# Side-chain changes in a minibinder against 3-dehydroquinate dehydratase

The starting design is a 94-residue minibinder that lies along an exposed strand of its target, 3-dehydroquinate dehydratase. All structures and effects on binding described here are computed, not measured.

Target sequence: MRITVVNGPNLNMLGKRESGFYGTFTLADLEKAILDHVKGRAEVAFYQSNHEGEIITYLQNLGENDRLILNAASLTHTSIGIRDALNATKVPFVEVHISNVYAREEFRQKSYLSDIARGVIAGLGADGYLAAADYFIRNQK

Starting design: SEPERKVRAYAPIFRRAERAEDPVFVVFRDGGYLLAAFRDPESPLPYLPLAVRADTPEERRRKFRAFREIAAEILKGRLSIDNLAAIQAILDRR

Backbone model:
Amino acid sequence: MRITVVNGPNLNMLGKRESGFYGTFTLADLEKAILDHVKGRAEVAFYQSNHEGEIITYLQNLGENDRLILNAASLTHTSIGIRDALNATKVPFVEVHISNVYAREEFRQKSYLSDIARGVIAGLGADGYLAAADYFIRNQK
Amino acid sequence: SEPERKVRAYAPIFRRAERAEDPVFVVFRDGGYLLAAFRDPESPLPYLPLAVRADTPEERRRKFRAFREIAAEILKGRLSIDNLAAIQAILDRR
């Protein structure tokens, strides 16, 4: 089993603009936290892009042994293309949001992904990725 | 019961919500159930676990939308996780 973590637009700026959700906690810090948490119980892969087409292509290349942790960021609310890629590949995935997207603008209350996800986690910060990893490790069968 | 057993099996994952400083929700699909945890820091409860039966894709979509509505109302301060009757009313909508 490989746990594949995909982060969408602007997540490369985590910890870099102003004191955010985790202050100076960066995407590299997040990746290290996930690796440390998994501790070799599964392989882990990371991908981040600001570009919908790159994310779609990456998802299309996932295989049967992949379990996806997906934070599509703004694309969660806009991308039928990502939805179609997930449906075509049938990759099991958990949708994650660092912040509570449902407390923000009304248009962020809709997700094109949640109804086909294995789970949805919002508002736990980086711990949401750890919870998603635990879900897949628990449910390896 | 099966729903109680499933909620108990997810407790290690759901307890991650206990330390959240903001309202959070966590939902997982497991067989014919949707298993959810809601956290509202304004509540004395550490979190609210729920298990609901959803046997068809249509029922799963409807219940998942209900879970998102519950989470949104908690976050807007319009619903407390202590108000089980209001939560059940949202879950029972068609």

The binder's first strand pairs with the target's sheet, its Phe25, Val27 and Arg29 making backbone hydrogen bonds to target Ala122, Val120 and Arg118. On one side, the binder's first helix covers the target helix bearing Asp127, Asp134 and Tyr135. On the other, its second helix lies against target Tyr102, Ala103 and Asp115.

Each mutant changes only binder residues and is compared with its parent, the best design up to that point.

## 1. Phe28 to Ile

This change is expected to hurt binding severely. In the parent, Phe28 projects from the first strand onto target Val94, Gly119, Ile121 and Tyr135. Isoleucine is hydrophobic too, but probably cannot cover that patch as a flat ring does. The mutant has no reliable placement on the target.

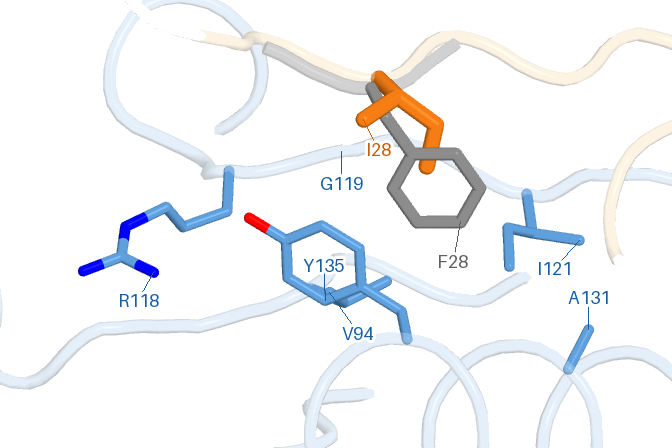
Phe28 to Ile near target Val94, Ile121 and Tyr135, with the old side chain gray, the new one orange and target residues blue. In every panel, a dashed line is a polar contact in that particular model; the text follows the consensus of the predictions, so the two can differ.

## 2. Phe64 to Ile and Lys76 to Gly

The mutant underperforms in silico. Both positions lie in the second helix, where residue 64 shifts from target Val120 to Ser114 and residue 76 loses a faint touch on target Gln109. Binder Asp30 also loses its salt bridge to target Arg138. Glycine and β-branched isoleucine both suit helices poorly, so either could be responsible.

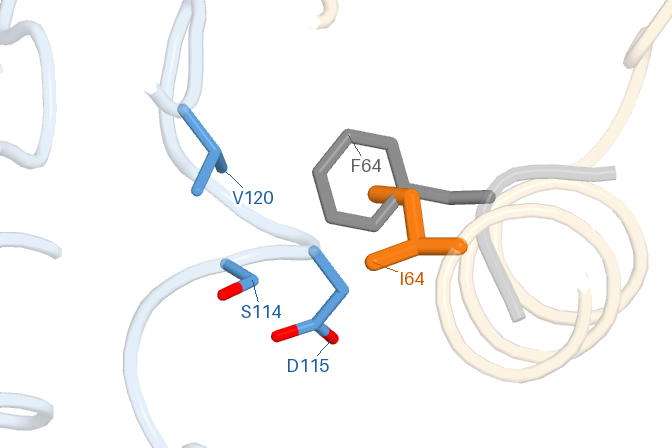
Phe64 to Ile with target Ser114, Asp115 and Val120.

## 3. Val24 to Asn and Val26 to Pro

Together these are predicted to diminish binding sharply, and no dependable pose remains. The two valines of the first strand had covered target Ile121, Gly123 and Leu124. Asparagine brings a polar group to this greasy surface, while proline may distort the pairing strand.

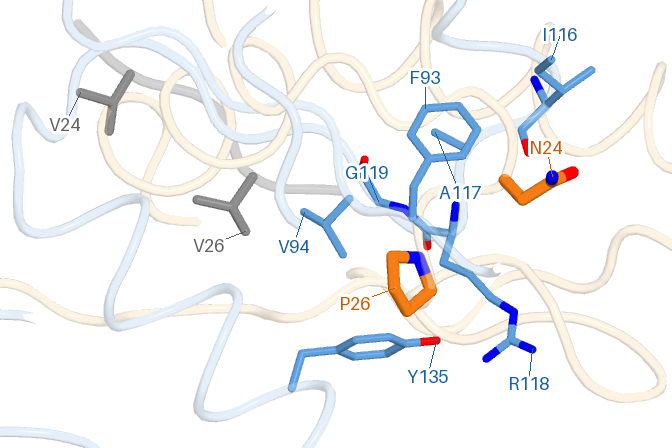
Val24 to Asn and Val26 to Pro, laid onto the parent's pose, with target Val94, Arg118 and Tyr135.

## 4. Arg16 to Thr and Phe64 to Gln

The modelled interface deteriorates badly, leaving the binder's position uncertain. From the first helix, Arg16 had formed salt bridges with target Asp127 and Asp134, which a short, neutral threonine cannot do. Glutamine also replaces a hydrophobic ring that rested on target Val120. The two costs cannot be separated.

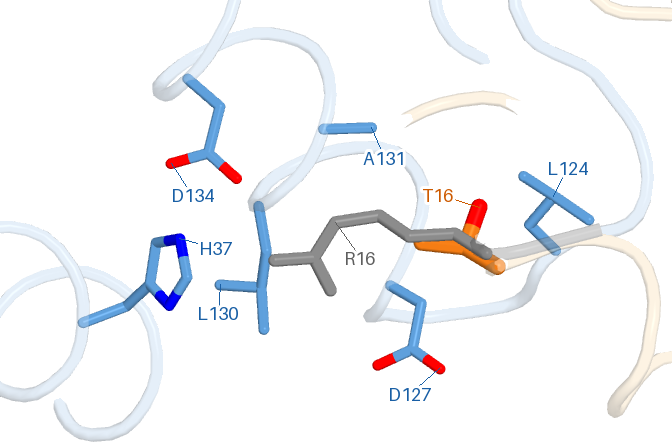
Arg16 to Thr with target Asp127, Leu130, Ala131 and Asp134.

## 5. Arg16 to Pro and Phe28 to Val

This pair underperforms by a wide margin in silico, with no convincing complex. Proline removes the charge facing the target's two aspartates and may disrupt the first helix. Valine offers even less bulk than isoleucine to the patch around target Ile121.

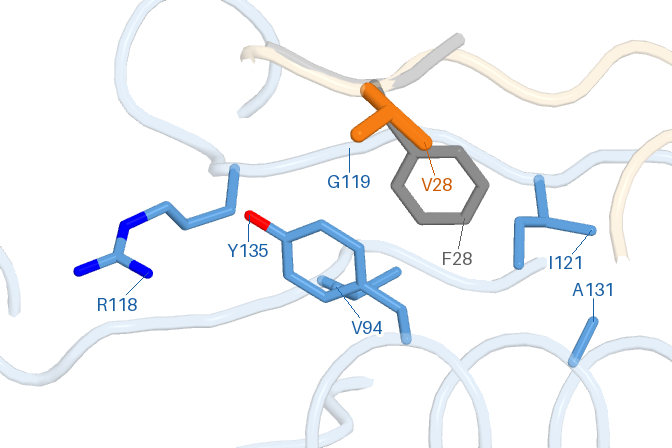
Phe28 to Val, laid onto the parent's pose, with target Val94, Ile121 and Tyr135.

## 6. Arg68 to Gln

Predicted binding is essentially unchanged. Glutamine keeps this second-helix position against target Tyr102 and adds a hydrogen bond to it. Elsewhere, packing against target Arg118, Asp134 and Arg138 is lost, perhaps offsetting the gain. The starting design remains the parent.

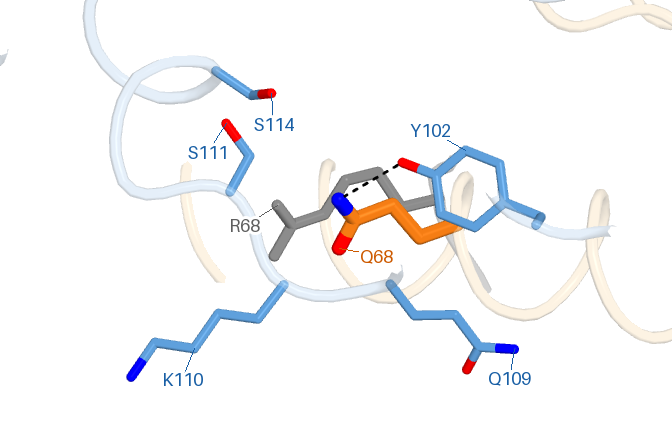
Arg68 to Gln with target Tyr102, Gln109 and Ser114.

## 7. Phe25 to Arg

Arginine here is expected to hurt greatly. Phe25 lays its ring on target Tyr102 and Val120 while its backbone pairs with target Ala122. The mutant cannot be placed with confidence, plausibly because a charged group is hard to bury beside the paired strands.

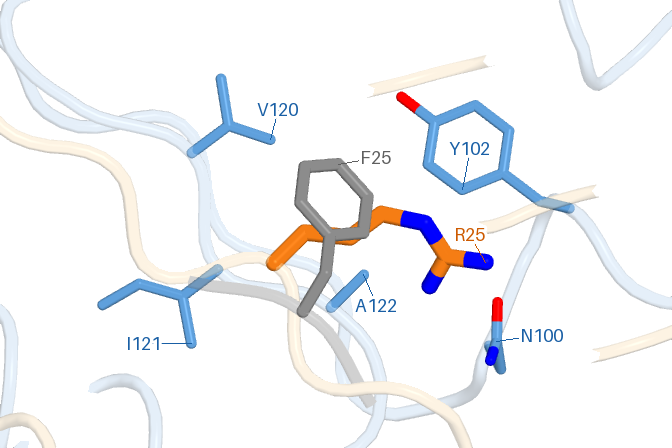
Phe25 to Arg, laid onto the parent's pose, with target Tyr102, Val120 and Ala122.

## 8. Val26 to Trp and Leu75 to Ser

These changes are predicted to diminish binding, and the pose becomes unreliable. Tryptophan may be too large for the space Val26 fills against target Ile121 and Leu124. In the second helix, polar serine replaces a leucine that rested on target Tyr102 and Ala103. Either change could contribute.

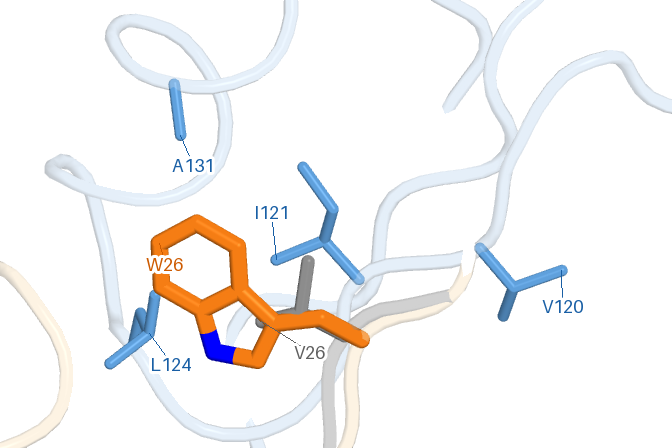
Val26 to Trp with target Ile121, Leu124 and Ala131.

## 9. Val24 to Leu and Asp30 to Trp

The modelled interface deteriorates. At one end of the first strand, leucine gives up valine's fit on target Gly123 and Leu124 and only grazes Asn100 and Ala122. At the other, tryptophan forfeits the salt bridge to target Arg138 and finds no lasting partner. A new salt bridge from binder Arg61 to target Asp115 apparently does not compensate.

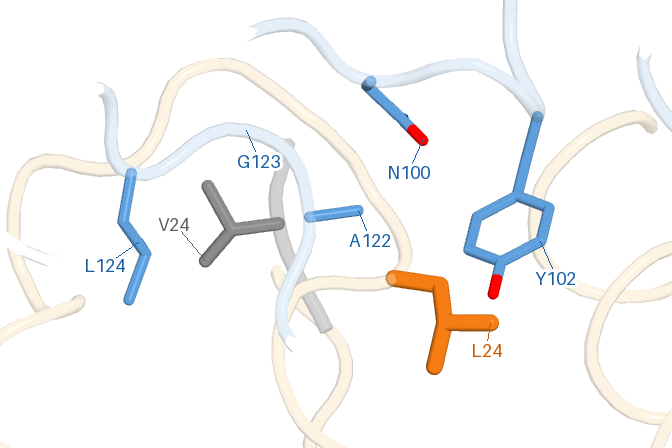
Val24 to Leu with target Asn100, Ala122, Gly123 and Leu124.

## 10. Val24 to Asp and Leu75 to Val

In silico, this mutant heavily underperforms and settles into no trustworthy pose. Aspartate puts a charge where valine met target Gly123 and Leu124, which is likely to be costly. Valine at 75, the position facing target Tyr102 and Ala103, may also suit the helix less well than leucine.

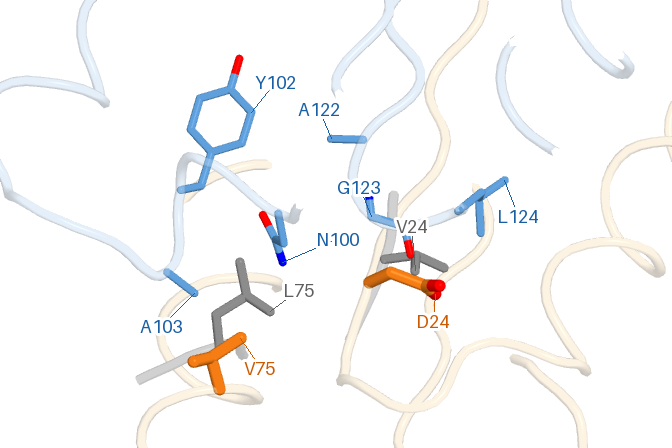
Val24 to Asp and Leu75 to Val with target Tyr102, Ala103, Gly123 and Leu124.

## 11. Ala20 to Arg and Phe28 to Lys

The combination is expected to hurt badly, and its contacts cannot be assigned reliably. Ala20, in a loop, had only brushed target Leu124. Lysine is the likelier culprit because it replaces the ring on a hydrophobic patch with a charge, though this mutant does not isolate it.

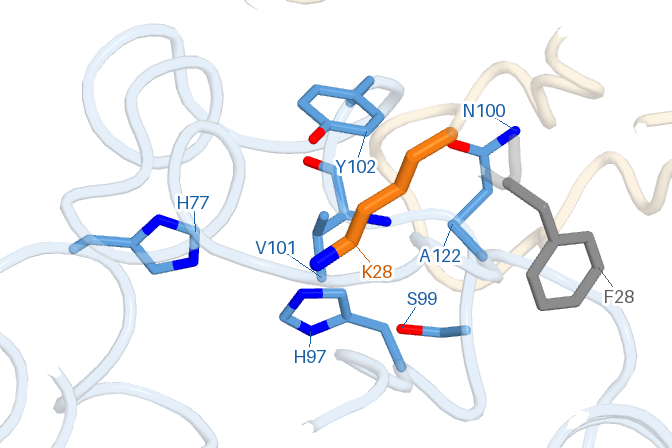
Phe28 to Lys, laid onto the parent's pose, with target His97, Asn100 and Tyr102.

## 12. Asp22 to Glu and Phe64 to Leu

The modelled interface improves greatly. In the loop before the first strand, Asp22 had hardly reached target Phe21, whereas the longer glutamate hydrogen-bonds to the backbone of target Asn100 and rests on Gly123. Leu64 moves from target Val120 to Ser114 and Asp115.

Binder Arg60 and Arg61 gain polar contacts with target Asp115, and target Arg138 exchanges its salt bridge with binder Asp30 for a hydrogen bond to the backbone of binder Ala9. Better reach in the loop and better seating of the helix may both matter. This mutant becomes the parent.

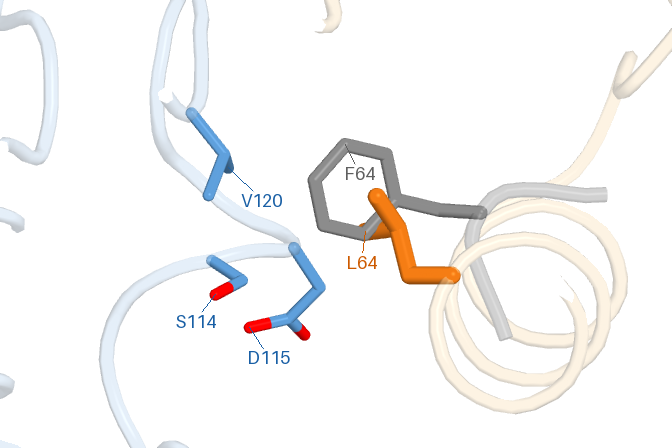
Phe64 to Leu with target Ser114, Asp115 and Val120.

## 13. Arg29 to Met

Methionine is predicted to diminish binding. The strand keeps its backbone hydrogen bond to target Arg118, but packing against that residue disappears. This suggests that the arginine side chain adds something beyond strand pairing.

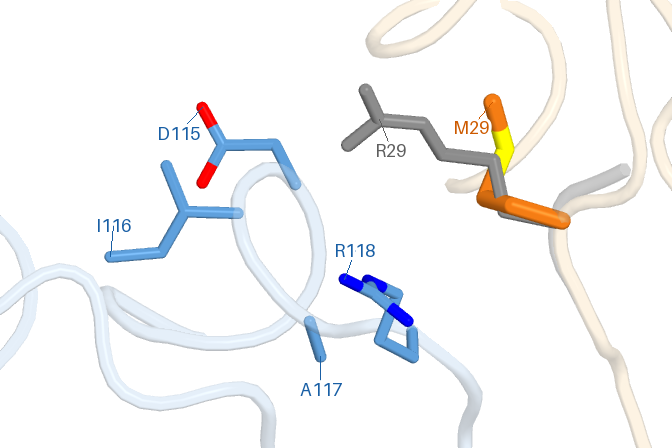
Arg29 to Met with target Asp115, Ala117 and Arg118.

## 14. Phe28 to Leu and Leu64 to Trp

The mutant underperforms drastically in silico. Leu28 still reaches target Ile121 and Tyr135 but leaves Val94 and Gly119. Trp64 touches target Ser114 and Val120, while both it and binder Arg61 lose their packing on target Asp115. One site may be underfilled and the other crowded.

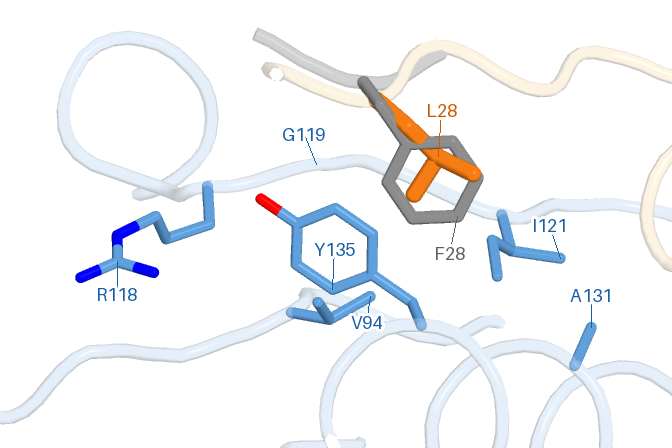
Phe28 to Leu with target Val94, Gly119, Ile121 and Tyr135.

## 15. Phe28 to Trp

The larger ring is expected to hurt severely. It keeps all of phenylalanine's partners and adds target Arg118. However, binder Ile13 comes away from target Ala131 and Asp134, and binder Ala9 loses its bond to target Arg138. The extra bulk may displace the first helix, so local gains need not mean a better fit.

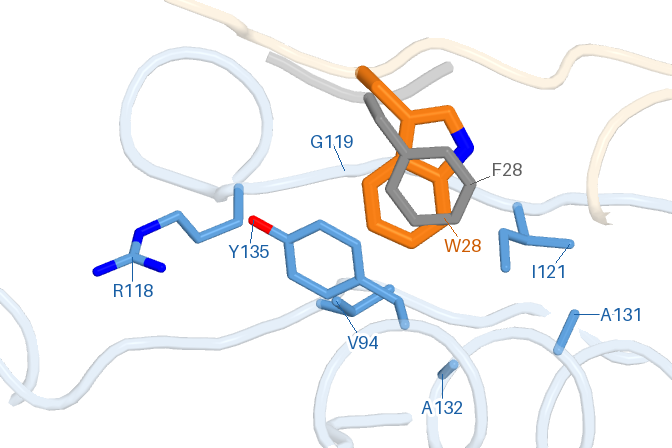
Phe28 to Trp with target Val94, Arg118, Ile121 and Tyr135.

## 16. Phe67 to Leu and Arg68 to Gln

These changes are predicted to boost binding strongly. Gln68 stays against target Tyr102 and trades arginine's hydrogen bond to the target Gln109 backbone for bonds to Tyr102 and Ser114. Binder Ala71 now meets target Tyr102, and binder Val27 packs against target Val120.

Residue 67 has no persistent target contact before or after. Since Gln68 alone was neutral in mutant 6, the gain may depend on Leu67 adjusting the binder's own packing, on the newer parent, or on both. The two changes are carried forward.

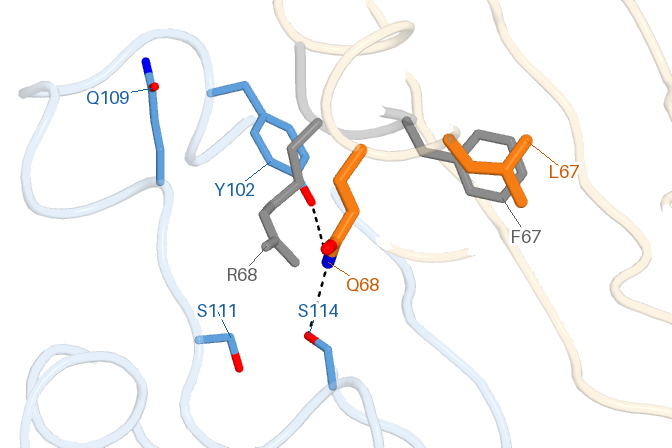
Phe67 to Leu and Arg68 to Gln with target Tyr102, Gln109 and Ser114.

## 17. Ile90 to Leu

The mutant performs on a par with its parent in silico and is not kept. Position 90 lies in the third helix, where neither side chain engages the target. Binder Arg29 gains packing on target Arg118 without evident benefit.

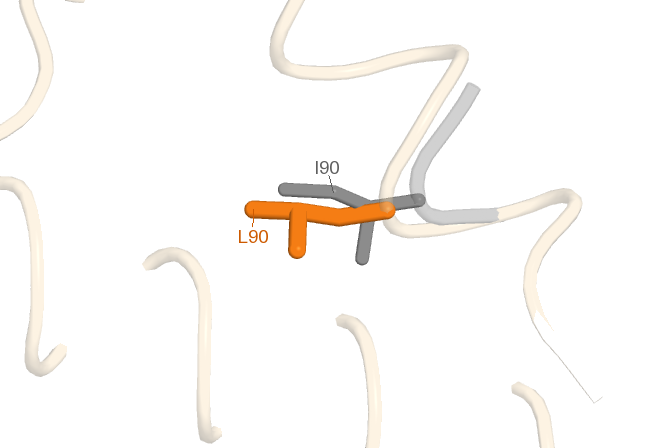
Ile90 to Leu, with no target residue near enough to draw.

## 18. Leu75 to Ala

Alanine is expected to help. Leucine had touched target Asn100, Tyr102 and Ala103. Alanine keeps only Ala103, which binder Lys76 now meets as well. A small, helix-favoring residue may let this end of the second helix settle closer. Serine and valine were tried only alongside strand changes, so they do not test that idea. Ala75 joins the parent.

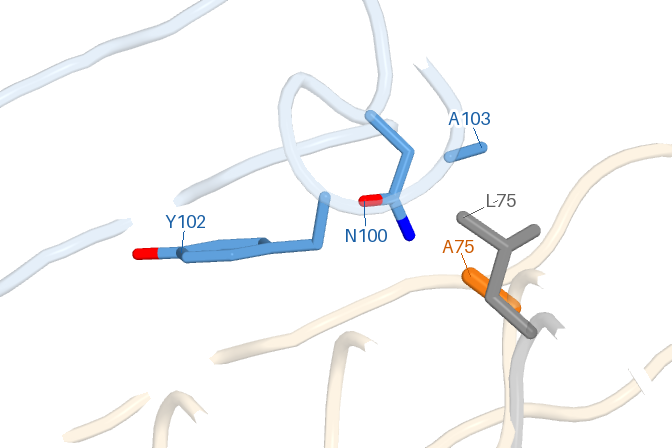
Leu75 to Ala with target Asn100, Tyr102 and Ala103.

## 19. Phe25 to Ser

With serine, the modelled interface deteriorates. Contact with target Tyr102 and backbone pairing with Ala122 survive, but binder Val27 and Lys76 lose their packing on target Val120 and Ala103, respectively. The ring probably helps seat the surrounding interface, and the parent keeps it.

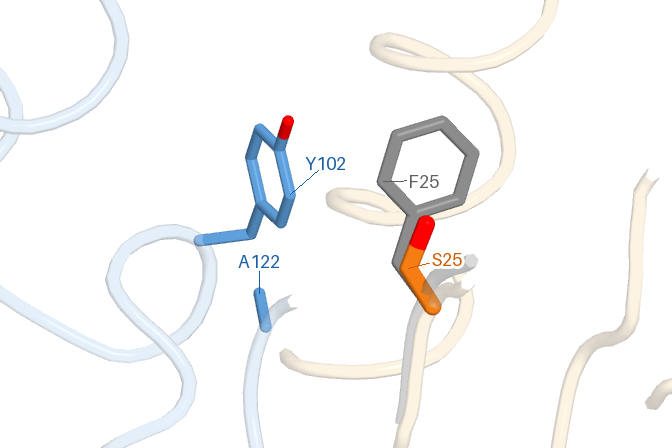
Phe25 to Ser with target Tyr102 and Ala122.

## The resulting design

Mutant 18 is the best overall and far outperforms the starting design in silico, with a confidently predicted interface. It carries Asp22 to Glu, Phe64 to Leu, Phe67 to Leu, Arg68 to Gln and Leu75 to Ala.

Final sequence: SEPERKVRAYAPIFRRAERAEEPVFVVFRDGGYLLAAFRDPESPLPYLPLAVRADTPEERRRKLRALQEIAAEIAKGRLSIDNLAAIQAILDRR

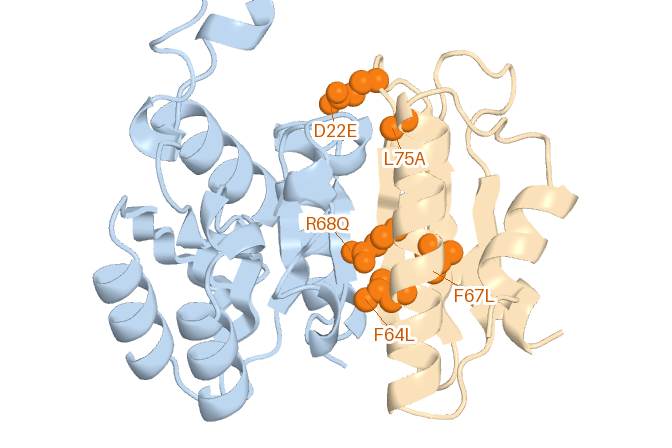
The final complex, with the target pale blue, the binder pale orange and side chains that differ from the start as orange spheres.

## What this target wants from a binder

The predictions favor a strand that pairs with target residues 118 to 122 and covers the neighboring hydrophobic surface. Binder position 28 needs phenylalanine, since both isoleucine and tryptophan are very costly on their own. Phe25 and Arg29 also outperform their replacements. Valines at 24 and 26 look worth keeping, as does Arg16 opposite target Asp127 and Asp134, although that evidence comes from paired changes.

In the binder's second helix, the predictions favor modest side chains: Leu64 against target Ser114 and Asp115, Gln68 bonding to target Tyr102 and Ser114, and Ala75 against target Ala103. Leu64 is supported only together with Glu22 in the loop, and Gln68 only together with Leu67.

They argue against charges on the strand's hydrophobic positions, proline within the strand or first helix, and added bulk where the fit is already close.